A tryptophan near the C-terminus of this target, a 2Fe-2S ferredoxin from an Acidobacteriota bacterium, offers an antibody a broad aromatic surface to lean on. It sits in a loop between prolines, at a site that also takes in cysteine-bearing loops and an acidic helix. The binder is an antibody Fv, numbered sequentially along VH and VL.

Target sequence: MPKITILPDTVSGEIESGTNLLKGAEILGIELLHSCGGLAACTTCRIIVKEGHENLSPIKLAEEEVLAETGILHSHRLACQARVFGDVIFERPVWPPGPHSGLTGD

Starting design: VH: QVQLQESGPGLVKPSETLSLTCAVSGYSIYSYVTFGWIRQPPGKGLEWIGSIDLYGLPFYNPSLKSRVTISVDTSKNQFSLKLSSVTAADTAVYYCAGMGKTERRSWNWGQGTLVTVSS VL: QSVLTQPPSVSAAPGQKVTISCSGSSSNTESLIFSWYQQLPGTAPKKLIYDNNKRASGIPDRFSGSKSGTSATLGITGLQTGDEADYYCGTFYRPGRYVFGGGTKLEIK

A model of the two together, with the target as the first chain:
């Protein structure tokens, strides 16, 4: 089973192949915010893949367009659009700036 | 009760910058994931100006993009709108709004504030 | 040139039923998920329907929503004089935008 690792939380776990990273994070107790609920119409569920980008489903047109609109296509994926098929390490956005452990479950 | 309340000058001179703040009260700003500004000229329909997520990344209406800045300050439970180089065409009721973690993909509205652009 | 087209007005008698349409103007609207908002005269909009067909908290079941293809529909039964308002559909629109329909004025006669 694919193992996902979420930074900065440093939480890891095995997730069923084909699961998107938004759901995978939820299974591991890590909340990733999302506005449009997986429609690829916003970038709130954005992540930075640190390792294992080849183990994610390819970027499709809708995800590409919204990431390009915000200028982050070169550095981000949408967790709701990225399905995992092998080990991945990714970093989630942090709010407020600096430490905020109350929202991470850790 | 979570509430959204607009504040700022009701009268702005042409060519100046319209500046509004939306205060989130009654619950944490973290009850929302996206914040927006929507305006309505007198007697006309709703126009989305732009949105910003809790992390600070905005989207803007293309017709306004060159003149609009939206920002969020989670430490103050506030987000803001600046619209530069205003004209009489920018006279409208301005609403702040939020999208929460429940009833997703839909706006919860503030009360609105009329901003008039006039000499 | 609204992405979402609504009739400018509809009218009906008290106790009757109306529907209000909201139509996408291009084929890329097939995947959209619609919300509906009521704006009573002189007030801020209020959410009626989200996720095409789910009523917001506190909204009576005589308000309903549906979607077929690129069109969304708001249904209102048992019309009351207090339902006289403007009604707007809205949706996320790629890339990263939100759009409203032009609004429909409901007159109760």
């Amino acid at each position: 089973m694919p193992k996902i690792t979420i930074l900065p939380d440093t939480v890891s776990g095995e997730i069923e192949s084909g699961t998107n990273l938004l759901k995978g994070a939820e299974i591991l107790g890590i909340e990733l915010l999302h506005s449009c609920g997986g429609l690829a119409a916003c970038t709130t569920c954005r992540i930075i893949v640190k390792e294992g980008h080849e183990n994610l489903s390819p970027i499709k047109l809708a995800e590409e367009e919204v990431l390009a609109e915000t200028g982050i296509l070169h550095s981000h994926r949408l967790a709701c659009q990225a399905r995992v098929f092998g080990d991945v390490i990714f970093e989630r956005p942090v709010w407020p700036p600096g430490p905020h452990s109350g929202l991470t479950g850790d | 009760q979570v509430q959204l309340q607009e504040s700022g000058p009701g009268l702005v001179k042409p060519s100046e910058t319209l500046s509004l703040t939306c205060a989130v009260s009654g619950y944490s700003i973290y009850s929302y994931v996206t914040f927006g500004w929507i305006r309505q000229p007198p007697g006309k329909g709703l126009e989305w100006i732009g949105s910003i997520d809790l992390y600070g990344l905005p989207f803007y209406n293309p017709s306004l993009k060159s003149r609009v800045t939206i920002s969020v300050d989670t430490s103050k439970n506030q987000f803001s709108l600046k619209l530069s180089s205003v004209t009489a065409a920018d006279t409208a009721v301005y609403y702040c709004a939020g999208m929460g973690k429940t009833e997703r993909r839909s706006w919860n509205w503030g009360q609105g504030t009329l901003v008039t652009v006039s000499s | 040139q609204s992405v979402l087209t609504q009739p400018p007005s509809v009218s009906a008698a008290p106790g009757q039923k109306v529907t209000i349409s909201c139509s996408g103007s291009s084929s890329n609207t097939e995947s959209l998920i619609f919300s509906w908002y009521q704006q009573l005269p002189g007030t801020a909009p209020k959410k009626l329907i989200y996720d095409n067909n789910k009523r917001a908290s506190g909204i009576p079941d005589r308000f309903s929503g549906s979607k077929s293809g690129t069109s969304a529909t708001l249904g209102i039964t048992g019309l009351q004089t207090g339902d006289e308002a403007d009604y707007y559909c809205g949706t996320f629109y790629r890339p990263g935008r939100y759009v409203f329909g032009g609004g429909t004025k409901l007159e109760i006669k």

All structures here are computed, and each change in binding is a model's judgment of the interface rather than a measurement. Every variant is compared with the parent sequence, the best design up to that point.

The first variant changes Y to P at position 30 and V to Q at position 33, both in VH CDR-H1. Predicted affinity increases. Proline keeps the tyrosine's contact with that tryptophan, target W95, while VH I29 and T74 also come to rest against it. Glutamine touches target L33 and S35 as valine did, and adds a hydrogen bond to the backbone of target H34. Either could explain the gain, and both enter the parent sequence.

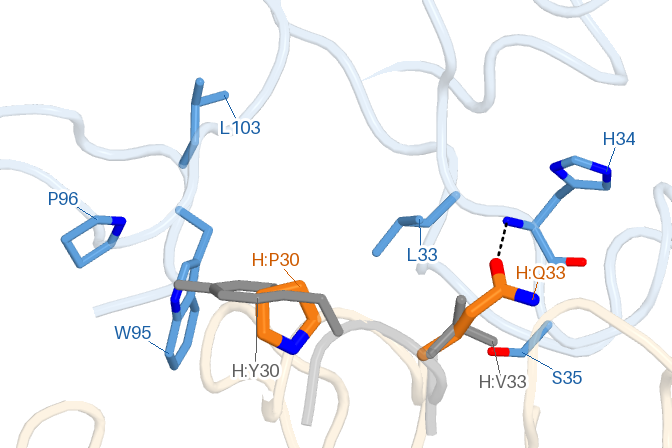
VH Y to P at position 30 and V to Q at 33, with old side chains gray, new ones orange, and target residues including L33, H34 and W95 blue. In every panel, a dashed line is a polar contact in that particular model; the discussion ignores those that don't recur across predictions.

In VH CDR-H2, changing D to E at position 53 and Y to V at position 55 decreases predicted affinity sharply. The model cannot place this binder reliably. In the parent, D53 forms a salt bridge with target R46, and Y55 lies across target L33, R46 and P93 through W95. A longer acid may misalign the bridge, and valine probably covers too little surface.

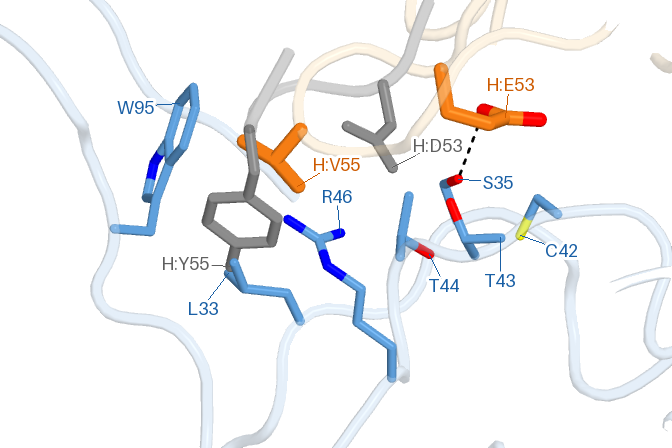
VH D to E at position 53 and Y to V at 55, near target T44, R46 and W95.

With P to T at VH position 30 and G to R at VL position 96, predicted affinity decreases. Threonine still meets target W95. Arginine, in CDR-L3, reaches target V66 and T70, but glycine's backbone hydrogen bond to target A41 disappears. The new contacts may not repay that loss or the loss of proline's rigidity.

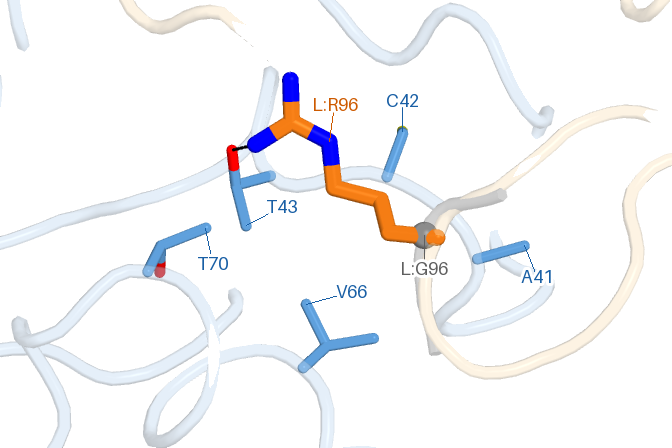
VL G to R at position 96, near target A41, V66 and T70.

Next come F to L at position 59 and M to E at position 99, both in VH, and predicted affinity increases. Phenylalanine spread over target C42, T43, V66, E69 and T70, whereas leucine keeps only C42. In CDR-H3, glutamate hydrogen-bonds to target S35, which methionine only grazed, and a carboxylate is a natural partner for a serine hydroxyl. VH K65 also gains a hydrogen bond to the backbone of target E69. The pair is carried forward.

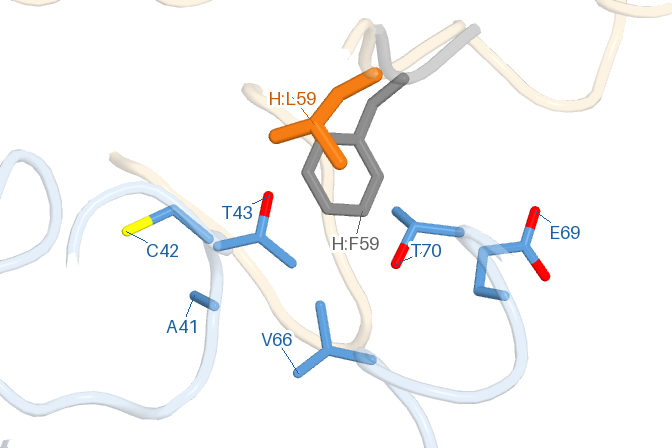
VH F to L at position 59, near target C42, T43, V66 and T70.

Substituting G to A at position 56 and P to L at position 58 in VH brings a large decrease in predicted affinity. Both originals only skim the target. Alanine now meets target P97 and G102 and forms a backbone hydrogen bond with L103, while leucine touches target G102 and T104. These additions don't explain the drop, though VH K65 and VL R94 lose hydrogen bonds. Glycine and proline may be needed to shape CDR-H2.

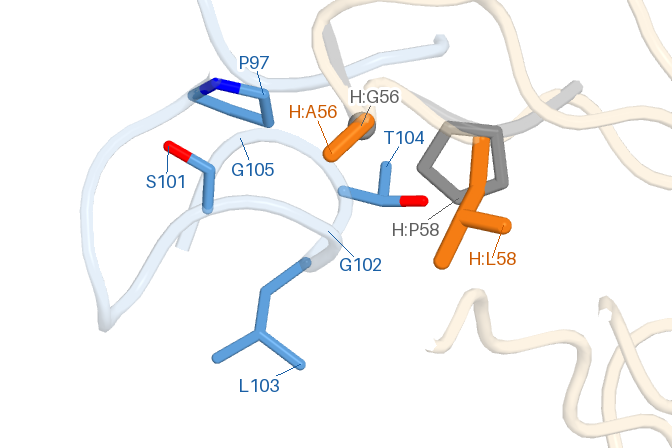
VH G to A at position 56 and P to L at 58, near target P97 and G102 through T104.

Another VH variant pairs Q to Y at position 33 with P to L at position 58. Predicted affinity decreases steeply, and no dependable complex emerges. Tyrosine may be too bulky to reproduce glutamine's bond to the target H34 backbone, but the leucine is equally suspect.

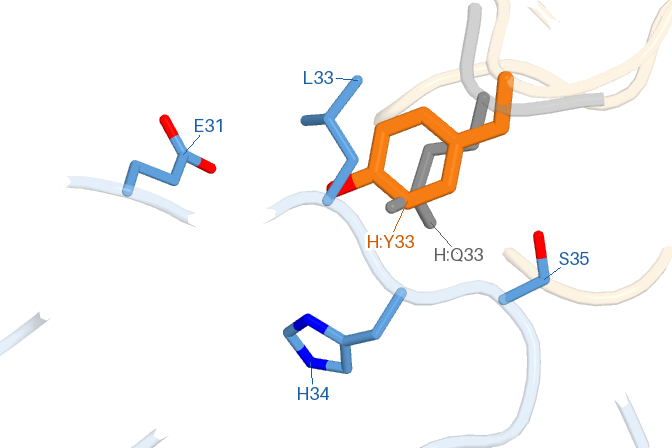
VH Q to Y at position 33, near target L33, H34 and S35.

For I to F at VH position 52 with F to I at VL position 92, the decrease in predicted affinity is large. Neither residue at VH 52 holds a steady target contact. VL F92 covers target S35, C36 and C42, but isoleucine reaches only S35. The binder shifts, and VH Q33 loses its hold on target L33 and H34. Either the missing VL ring or the added VH bulk could be responsible.

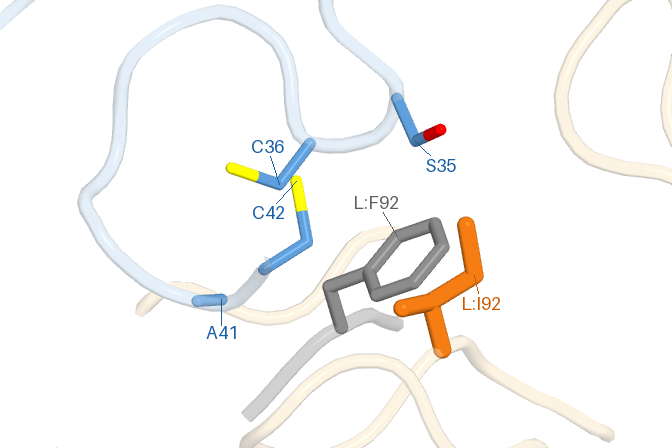
VL F to I at position 92, near target S35, C36 and C42.

Changing I to L at VH position 29 and P to A at VL position 95 leaves predicted affinity about the same. Leucine takes over isoleucine's contact with target W95, as a similar hydrophobe might. Alanine largely gives up proline's contacts with target E65 and V66, suggesting they are dispensable. The parent sequence stays.

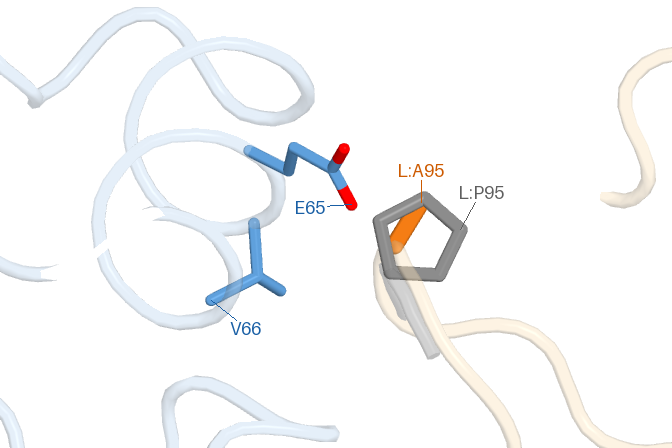
VL P to A at position 95, near target E65 and V66.

When VH takes P to L at position 58 and R to I at position 105, predicted affinity decreases greatly, and the binding mode becomes uncertain. R105 lies along target S35 through G37 and hydrogen-bonds to the backbone of H34 and S35, which an isoleucine side chain cannot do. Leucine at VH 58 has now accompanied several large decreases, though never alone, so arginine's importance remains an inference.

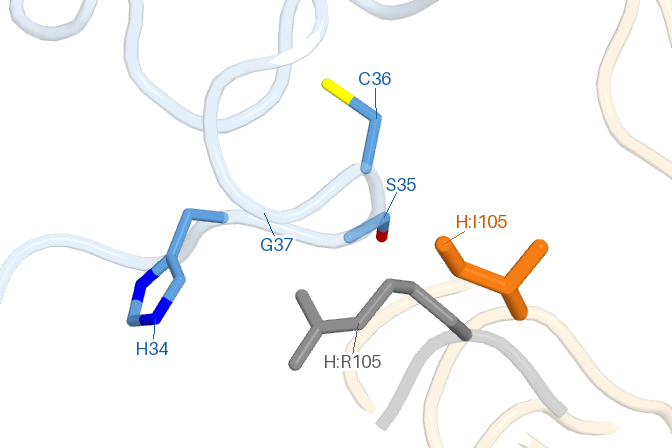
VH R to I at position 105, near target H34 through G37.

K to Y at VH position 101, together with G to S at VL position 96, has little effect on predicted affinity. Lysine's salt bridge with target E31 gives way to a tyrosine contact with target L33, and VH R104 picks up E31, perhaps compensating. Serine makes no steady contact where glycine by now makes only faint ones. Neither is kept.

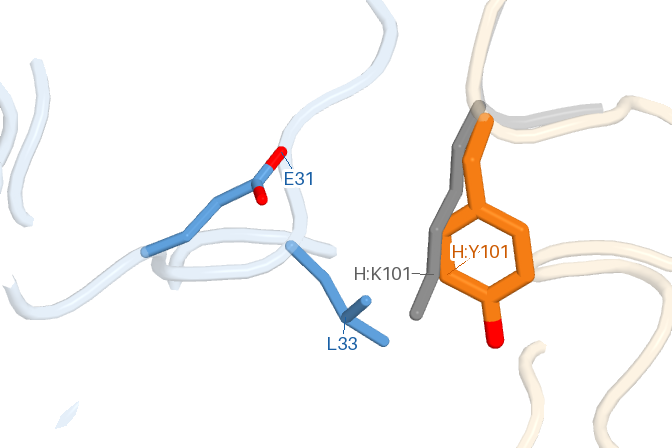
VH K to Y at position 101, near target E31 and L33.

A large decrease in predicted affinity follows G to I at position 56 and L to G at position 59 in VH. The model finds no convincing arrangement. Isoleucine puts a branched side chain where glycine sits close to target G102 through G105, and glycine at 59 has no side chain to offer target C42. Crowding and lost packing are both plausible.

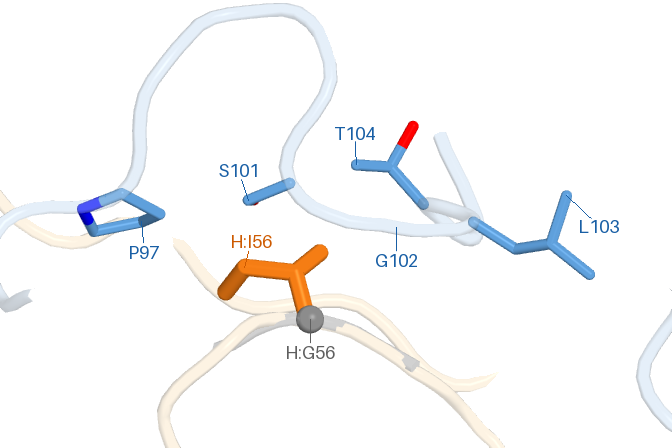
VH G to I at position 56, near target P97 and G102 through T104.

The combination of Y to M at VH position 55 and P to I at VL position 95 decreases predicted affinity. Methionine touches the same target residues as tyrosine, L33 and P93 through W95, while isoleucine trades target V66 for E69. A flexible chain may fit less snugly than a flat ring, though VH L59 and VL F92 also lose touch with target C42.

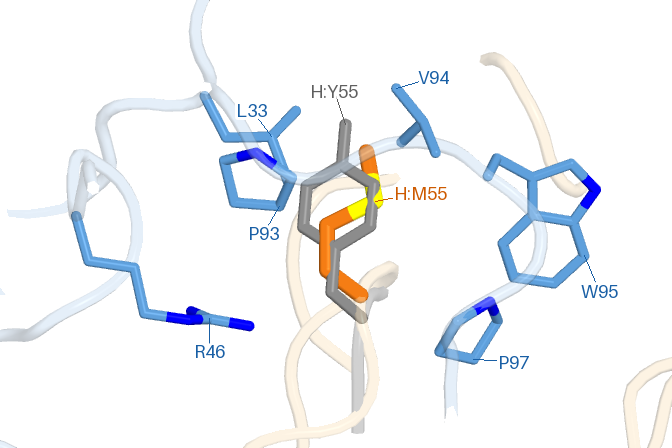
VH Y to M at position 55, near target L33 and P93 through W95.

With R to Q at VH position 104 and S to D at VL position 31, predicted affinity increases. Glutamine preserves arginine's hydrogen bond to target H34 with less packing. In CDR-L1, aspartate rests against target L39, which serine only brushed, and VL I33 and R94 join it. Better coverage of L39 may help, as may reduced positive charge around the binder's loops. Both substitutions join the parent sequence.

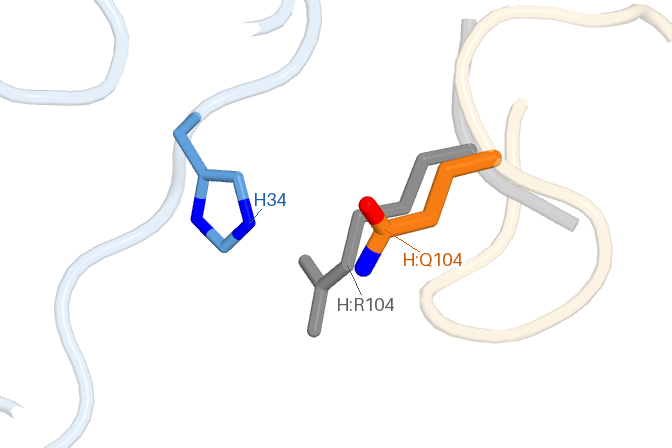
VH R to Q at position 104, beside target H34.

Shortening two VH side chains, Q to N at position 33 and Y to A at position 55, decreases predicted affinity. Asparagine keeps the bond to the target H34 backbone but loses target L33. Alanine hardly reaches tyrosine's patch, and VH P30 and T74 slip off target W95. Thinner cover over L33 and W95 is a likely cause.

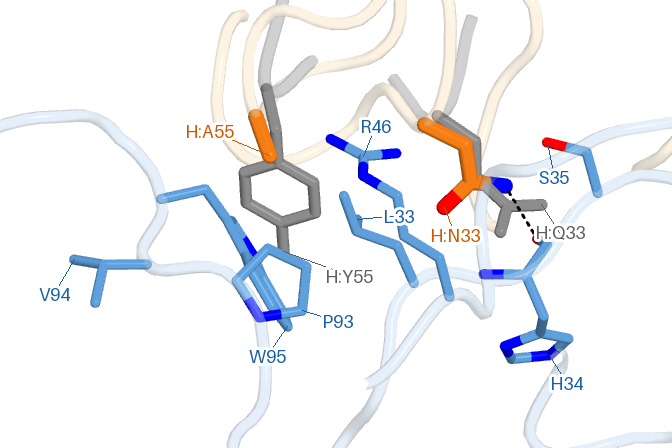
VH Q to N at position 33 and Y to A at 55, near target L33, H34 and W95.

L to F at VH position 59 is then paired with L to F at VL position 32, and predicted affinity decreases. The restored VH ring regains target T43, V66, E69 and T70 but misses C42, and VH K65 loses its bond to the target E69 backbone. Either residue at VL 32 only grazes target L39. This fits a preference for leucine at VH 59, without isolating it.

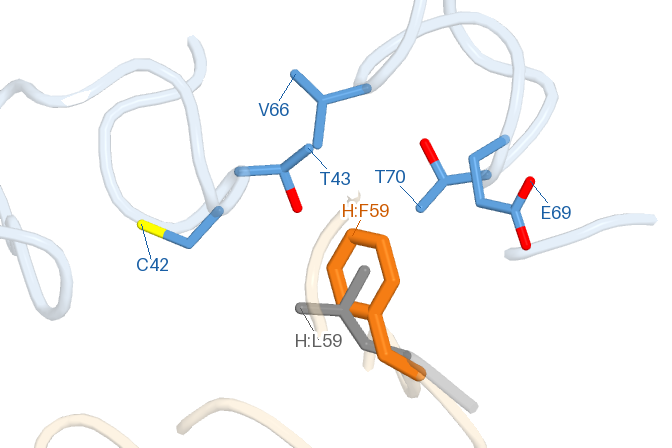
VH L to F at position 59, near target C42, T43, V66 and T70.

The best design overall carries VH P30, Q33, L59, E99 and Q104, plus VL D31. Its interface is confidently modelled, and its predicted affinity is far higher than the starting design's.

Final design: VH: QVQLQESGPGLVKPSETLSLTCAVSGYSIPSYQTFGWIRQPPGKGLEWIGSIDLYGLPLYNPSLKSRVTISVDTSKNQFSLKLSSVTAADTAVYYCAGEGKTEQRSWNWGQGTLVTVSS VL: QSVLTQPPSVSAAPGQKVTISCSGSSSNTEDLIFSWYQQLPGTAPKKLIYDNNKRASGIPDRFSGSKSGTSATLGITGLQTGDEADYYCGTFYRPGRYVFGGGTKLEIK

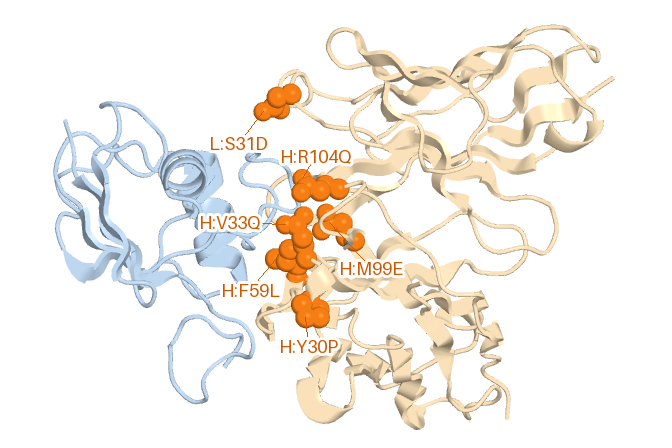
The final complex, with the target pale blue, the binder pale orange, and side chains that differ from the start as orange spheres.

Since substitutions came in pairs, individual preferences are tentative. Over target L33 and P93 through W95, the predictions favor nonpolar cover: tyrosine at VH 55, supported by L54, P30 and an aliphatic residue at 29. Along target H34 and S35, they favor hydrogen-bonding side chains, namely VH Q33, T34, E99, Q104 and R105. The best design also keeps VH D53 opposite target R46 and VH K65 opposite E69, with VH L59 at target C42, VL F92 at C36, and VL D31, I33 and R94 around L39.

The predictions argue against replacing VH G56 or Y55, putting leucine at VH 58, or placing bulky residues at VL 95 and 96, though alanine at 95 and serine at 96 appear tolerated. They favor side chains that fit their patch of the target and preserve nearby hydrogen bonds over those that simply touch more of it.